Designing a minibinder against a Flammeovirga lipoprotein

The surface our binder covers is a stretch of β-strands and loops on a lipoprotein from Flammeovirga, with aromatic and aliphatic side chains lying among charged ones. The binder is a helical protein of 91 residues, and it meets this surface mainly with its first two helices.

Here is the target: MNCRFLFYTLLSLITISLFTTCSDDEHQMVFEKIITSEPTLVENGEIIQFVDSTVLKLNIEEEKVFGEFDWNTSNTERISGKLIGTIHDNVIKAICSYEQGGSLIREEKVIKLGKNFAHFRIGGKMKLQDGVYLYSSNDENVEYGAKIPRKF

And here is the starting binder: MSERDRENKEEFRFELRKAKERIQDYLSRPSSLYLYEIERALKQIEDHFDEGEVLERIDKFEEIAEAYLGGDKAKEIAEDLRDAYRELRSR

Backbone model:
Amino acid sequence: MNCRFLFYTLLSLITISLFTTCSDDEHQMVFEKIITSEPTLVENGEIIQFVDSTVLKLNIEEEKVFGEFDWNTSNTERISGKLIGTIHDNVIKAICSYEQGGSLIREEKVIKLGKNFAHFRIGGKMKLQDGVYLYSSNDENVEYGAKIPRKF
Amino acid sequence: MSERDRENKEEFRFELRKAKERIQDYLSRPSSLYLYEIERALKQIEDHFDEGEVLERIDKFEEIAEAYLGGDKAKEIAEDLRDAYRELRSR
């Protein structure tokens, strides 16, 4: 039996397995924005600099969206949540579930996808309905915030 | 603090975070001074929520935010906070 042939067959099987695993990872999109403010002197003599980060991870299967949202800002409680929703015409409507102050919060996130970025709906009134904060208007004048570039 | 007041404070914390999200999106190149003063003003509203004078503290927030965001954006955010506060207190 030729050892080279067996070796190539084993590499092919390993490559197929890795490709299947990489294919699952390649379906995940990762968007990341890190904003670093300029240093400044405050009244108590300290020099401060704020670092804010947003990480959005999305897996999209047909019209279904599953994801993770992480928003970490200076001097505030970090938001780390799970997203479940749908996508239509590059607009995601998902419910983000996270903990704040010991309470479970559920809020709607509206996310517009571009080729190499994502950005969230900003503004617009929200109402608490059956334990979920939902946008109370579906106006055609939806404002979207800063673009979050795609990293993977 | 009563249980209702605690629940109102927690719901209002959601509104304060939404305000911070909007402010950070408006400040494409934020300075630490803007963030420090604006976040400090929002924290004053939160920390003193159960002590009264919330509308007055929102007015102070608007004044500070106007210096960095301009009057239209600062007013829009402040009015949303006022509306949320009034709605919570009317329950």

Nothing here is measured at the bench: structures and effects on binding are all computed. Each variant is made from the best design so far, which we'll call the baseline.

1. We begin with S32→V, in helix 2. The serine hydrogen-bonds to the target's S37 and the backbone of E38 and I48, and rests against I48 and F50. As a result of the change, predicted affinity is lost. Valine touches target T40, I48 and F50 but has no hydroxyl, and in this setting the packing seems not to repay the missing hydrogen bonds. We keep serine.

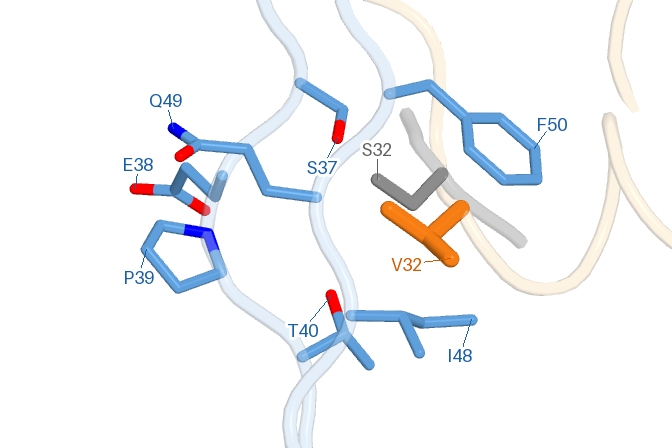
S32→V, with the old side chain gray, the new one orange, and target residues including S37, T40, I48 and F50 blue. Here and below, any dashes link polar atoms that lie close in one sampled model; only those that persist from model to model count as bonds in the text.

2. Next is R29→K, in the loop between those helices, where the arginine has no lasting contact with the target. Judged against the baseline, this variant's modelled hold is firmer. Lysine finds no lasting partner either, so the contacts don't explain the gain. K29 joins the baseline.

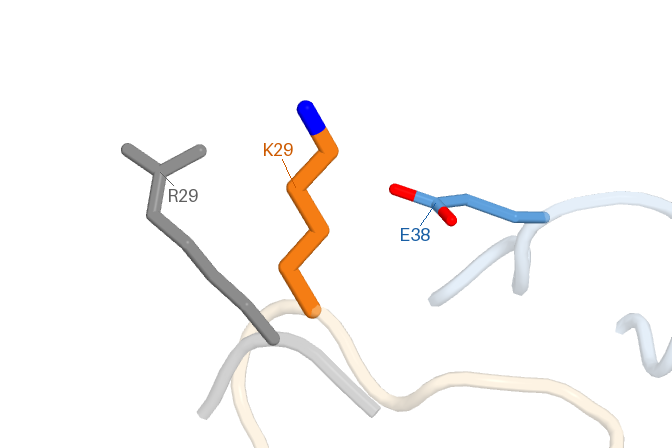
R29→K, shown with target E38.

3. Next door, P30→N replaces a proline that leans on target I35. The change appears to impair predicted binding. Asparagine makes no stable contact, and the pose shifts: binder K29 reaches target G145 and A146, while binder S32 loses its hydrogen bond to target S37. Perhaps proline helps seat the loop in this design, and it stays.

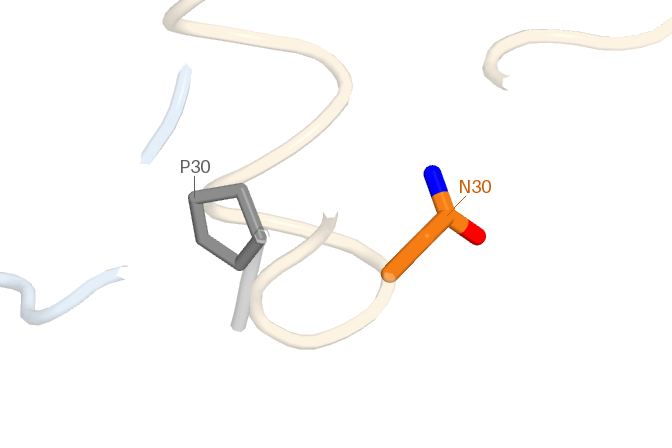
P30→N, with the old binder laid onto the new pose and no target residue near enough to draw.

4. E11→D shortens a helix 1 side chain that lies against target L128. As a result, a great deal of predicted affinity is lost. Aspartate only grazes target Y133, and farther along the helix, binder D25 lets go of target A146. The charge is the same, so reach is the likely issue. Glutamate remains.

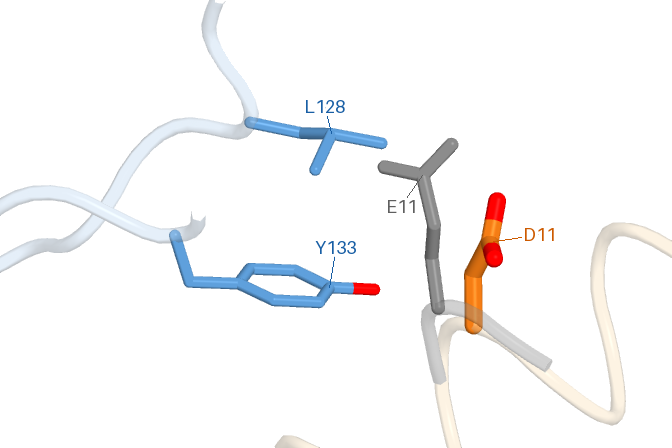
E11→D, shown with target L128 and Y133.

5. With P30→V we return to the proline on target I35. Against the baseline, the computed hold is much looser. Valine just brushes target S37, and binder S32 loses its hydrogen bond to the backbone of target I48. Being nonpolar is apparently not enough to stand in for proline here, and we set the variant aside.

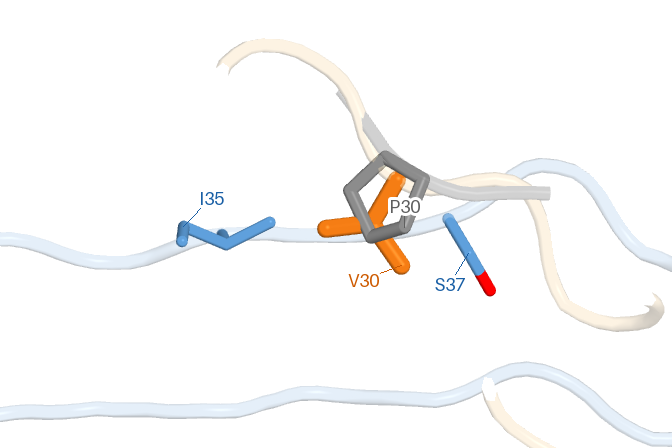
P30→V, shown with target I35 and S37.

6. Y26→W enlarges a helix 1 ring that sits on target I122. This appears to impair binding in the model. Tryptophan hardly meets I122, and the salt bridge from binder D83 to target K125 disappears. The larger ring may fit this spot poorly, so tyrosine stays.

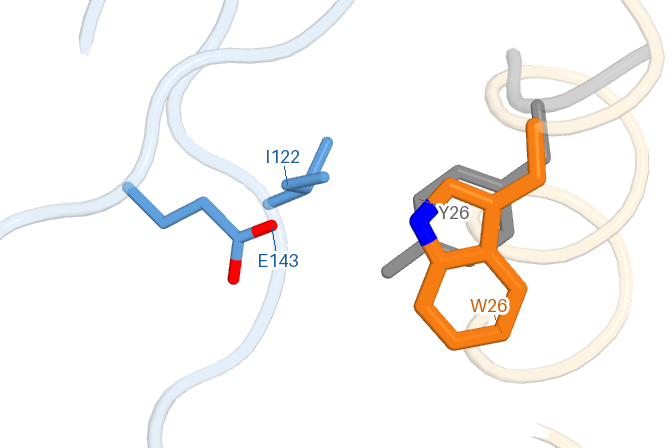
Y26→W, shown with target I122 and E143.

7. Now take R17→M + L35→R. In helix 1, R17 lies on target W71, I79 and Y98, hydrogen-bonds to Y98 and pairs with E107, close to the positive K109. In helix 2, L35 rests on target F50. As a result of the pair, predicted affinity is gained. Methionine keeps W71 and I79 without putting a charge near K109, while the new arginine keeps F50 and adds a salt bridge to target D52. Either could be responsible, and both enter the baseline.

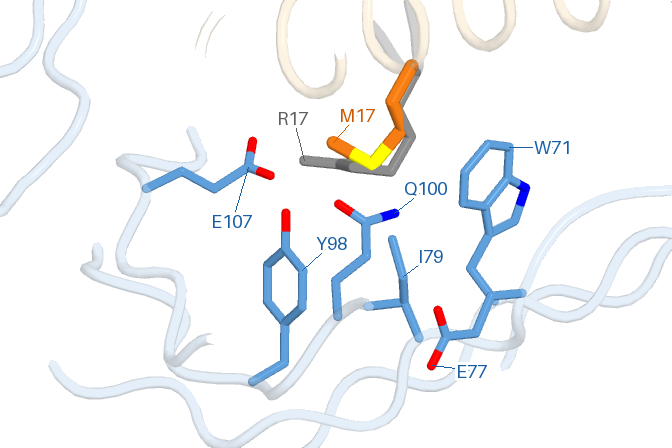
R17→M, shown with target residues including W71, I79, Y98 and E107.

8. F14→L + E21→R + Y26→H all fall in helix 1. F14 nestles among target I105, E107, M126 and Y133; E21 touches target W71 and pairs with target K109; Y26 sits on target I122. Judged against the baseline, the predicted hold is far looser. Leucine keeps only Y133, arginine meets target T54 and W71 but forfeits the salt bridge, and histidine has no regular partner. Any of these losses could contribute, and we take none of the changes forward.

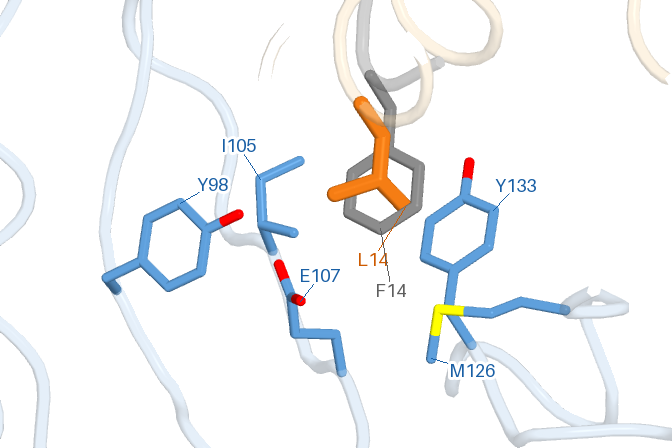
F14→L, shown with target Y98, I105, E107, M126 and Y133.

9. S32→I replaces a serine that now hydrogen-bonds to target S37 and the E38 backbone, and touches T40, I48 and F50. The change appears to impair computed binding. Isoleucine fits against target S37, T40, I48 and F50, but as with valine, losing the hydroxyl probably costs more than this design recovers. The baseline stands.

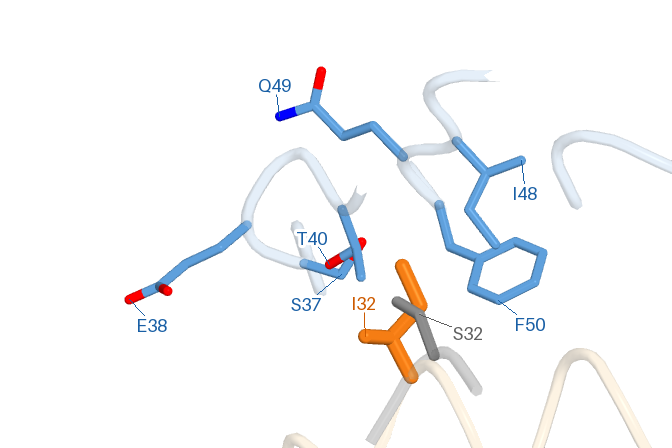
S32→I, shown with target residues including S37, T40, I48 and F50.

10. Consider E15→H + P30→N + Y36→I. E15, in helix 1, grazes target M126; P30 by now only skims target S37 and E38; and Y36, in helix 2, covers target V42, I48 and F50. With these changes, predicted affinity is gained. Histidine brushes target M126 and Y133, asparagine has no fixed partner, and isoleucine keeps I48 and F50. Elsewhere, binder E11 reaches target Y133 and binder R22 pairs with target E143, which may help, though no single change can take the credit. All three go forward, including the asparagine that hurt earlier, when proline still had target I35 to lose.

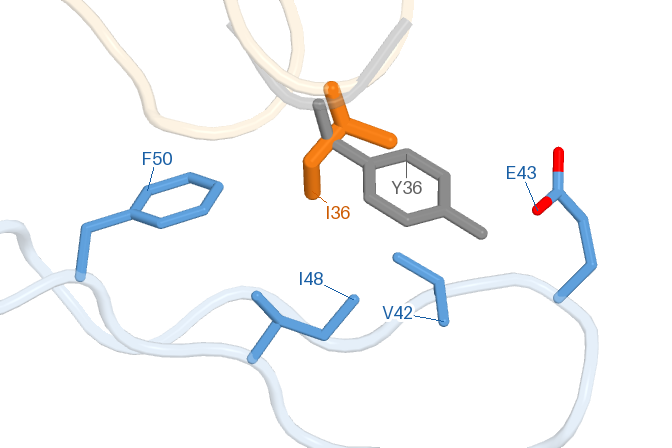
Y36→I, shown with target V42, E43, I48 and F50.

11. E10→I + I23→V alters two helix 1 residues with no sustained target contact. Against the baseline, the modelled hold is neither firmer nor looser. The new isoleucine just reaches target S103 and the valine stays out of contact, which suggests that both lie outside the working interface. We keep the baseline.

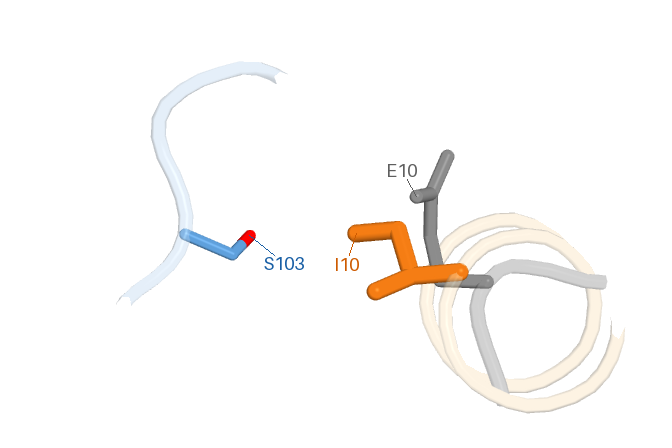
E10→I, shown with target S103.

12. F14→M changes only the ring that sits among target I105, E107, M126 and Y133. It appears to impair predicted binding severely. Methionine retains E107 and Y133 but gives up I105 and M126, and binder M17 slips off target I79. Leucine also covered less of this patch, so it probably needs the breadth of an aromatic ring. Phenylalanine stays.

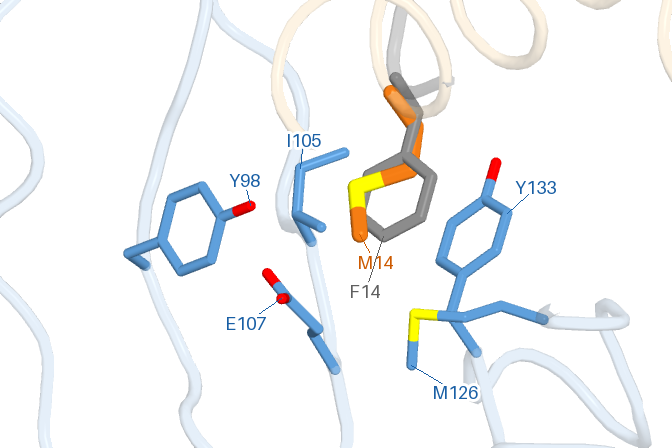
F14→M, shown with target Y98, I105, E107, M126 and Y133.

13. In E11→Q + S32→L, the glutamate starts out against target L128 and Y133. The serine hydrogen-bonds to target S37, T40 and the E38 backbone, and touches F50. As a result of the pair, predicted affinity is neither gained nor lost. Glutamine keeps L128, consistent with length mattering more than charge there. Leucine spreads over S37, T40, I48 and F50, perhaps offsetting the lost hydrogen bonds, although the two changes could mask each other. Neither is adopted.

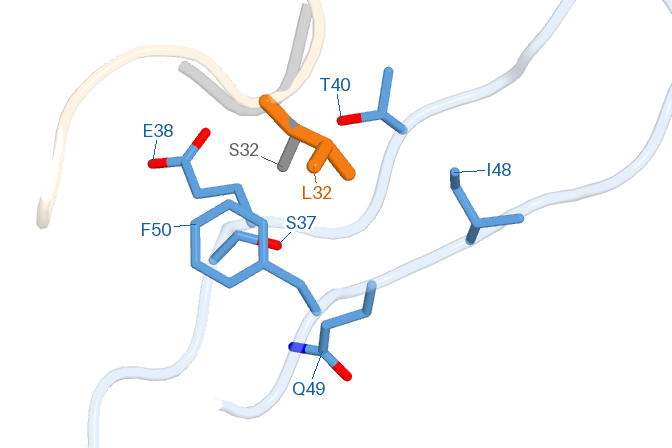
S32→L, shown with target residues including S37, T40, I48 and F50.

14. Next comes D25→M + S32→R + E76→D. D25, in helix 1, touches target I122 and G145 and hydrogen-bonds to the A146 backbone. S32 has the contacts we just saw, and E76, in helix 4, sits near the like-charged target E143. Judged against the baseline, the computed hold is much looser. Methionine lies on target F120 and I122, arginine on target S37 and F50, and aspartate is out of contact. The lost hydrogen bonds may be to blame, along with a broken salt bridge from binder R22 to target E143, but we can't separate the causes. The baseline is unchanged.

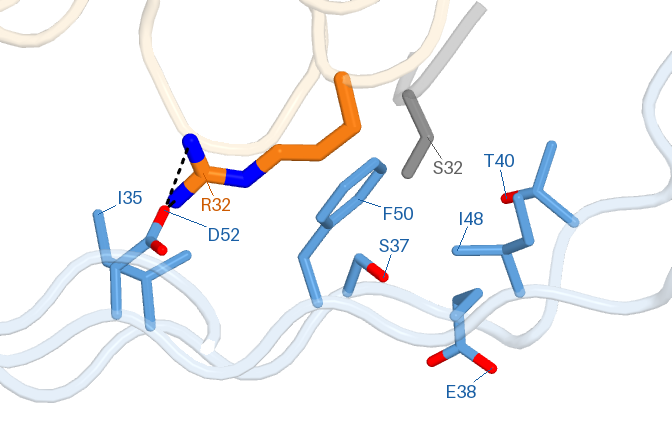
S32→R, shown with target residues including S37, E38, T40 and F50.

15. Q24→Y + S32→V + D47→E combines a helix 1 glutamine resting on target T73, the same hydrogen-bonding serine, and a helix 2 aspartate off the interface. Together the changes appear to have no real effect on predicted binding. Tyrosine adds target W71, valine meets target T40, I48 and F50, and glutamate stays unengaged. Binder K20 also pairs with target E77, so gains may be balancing the loss of serine's bonds. We stay with the baseline.

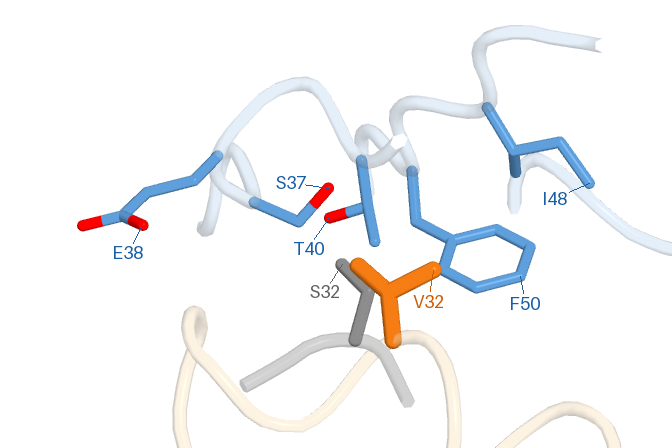
S32→V, shown with target S37, E38, T40, I48 and F50.

16. S32→V + Q44→N replaces that serine along with a helix 2 glutamine that has no regular target partner. Predicted affinity is neither gained nor lost. Valine rests on target T40 and F50, and asparagine makes no lasting contact. Since valine alone hurt the starting design, its cost seems to depend on the rest of the binder. Neither change is kept.

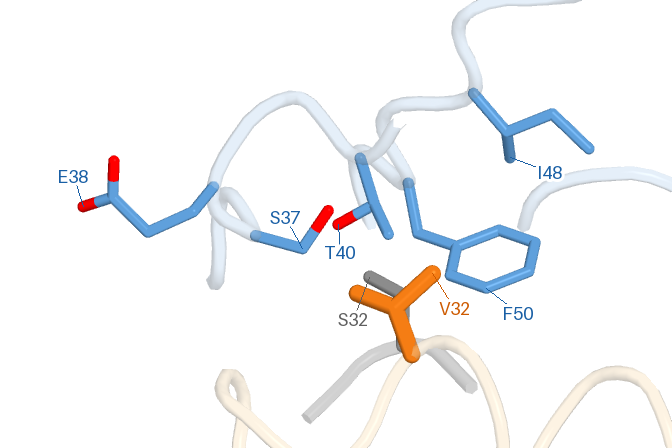
S32→V, shown with target S37, E38, T40, I48 and F50.

The best design overall is variant 10, which carries E15→H + R17→M + R29→K + P30→N + L35→R + Y36→I. It is predicted to bind far better than the start, and its interface is modelled with confidence.

Here is its sequence: MSERDRENKEEFRFHLMKAKERIQDYLSKNSSLYRIEIERALKQIEDHFDEGEVLERIDKFEEIAEAYLGGDKAKEIAEDLRDAYRELRSR

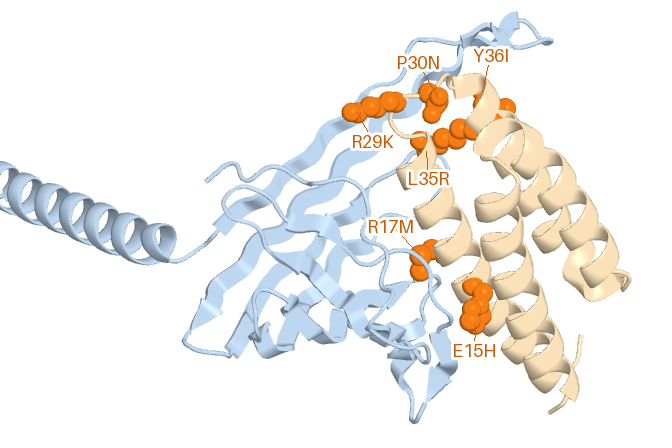
The whole final complex, with the target pale blue, the binder pale orange, and side chains that differ from the start as orange spheres.

So what does this target want? On binder helix 1, the predictions favor phenylalanine at 14 for the patch around target I105, M126 and Y133, a side chain at 11 long enough to reach target L128, and tyrosine at 26 against target I122. They also favor keeping binder E21 for target K109 and binder D25 for the target A146 backbone, though these were changed only in combinations.

Methionine at 17, on target W71 and I79, is favored jointly with arginine at 35, which spans target F50 and D52. Isoleucine at 36 serves to cover target I48 and F50. At 32, nothing tried beats a small, hydrogen-bonding serine, although valine and leucine are tolerated in some combinations. In the loop, lysine is preferred at 29, for no visible reason.

The predictions argue against giving up the ring at 14, shortening 11, enlarging 26 or putting valine at 30, and they suggest caution in trading well-placed polar contacts for bulk.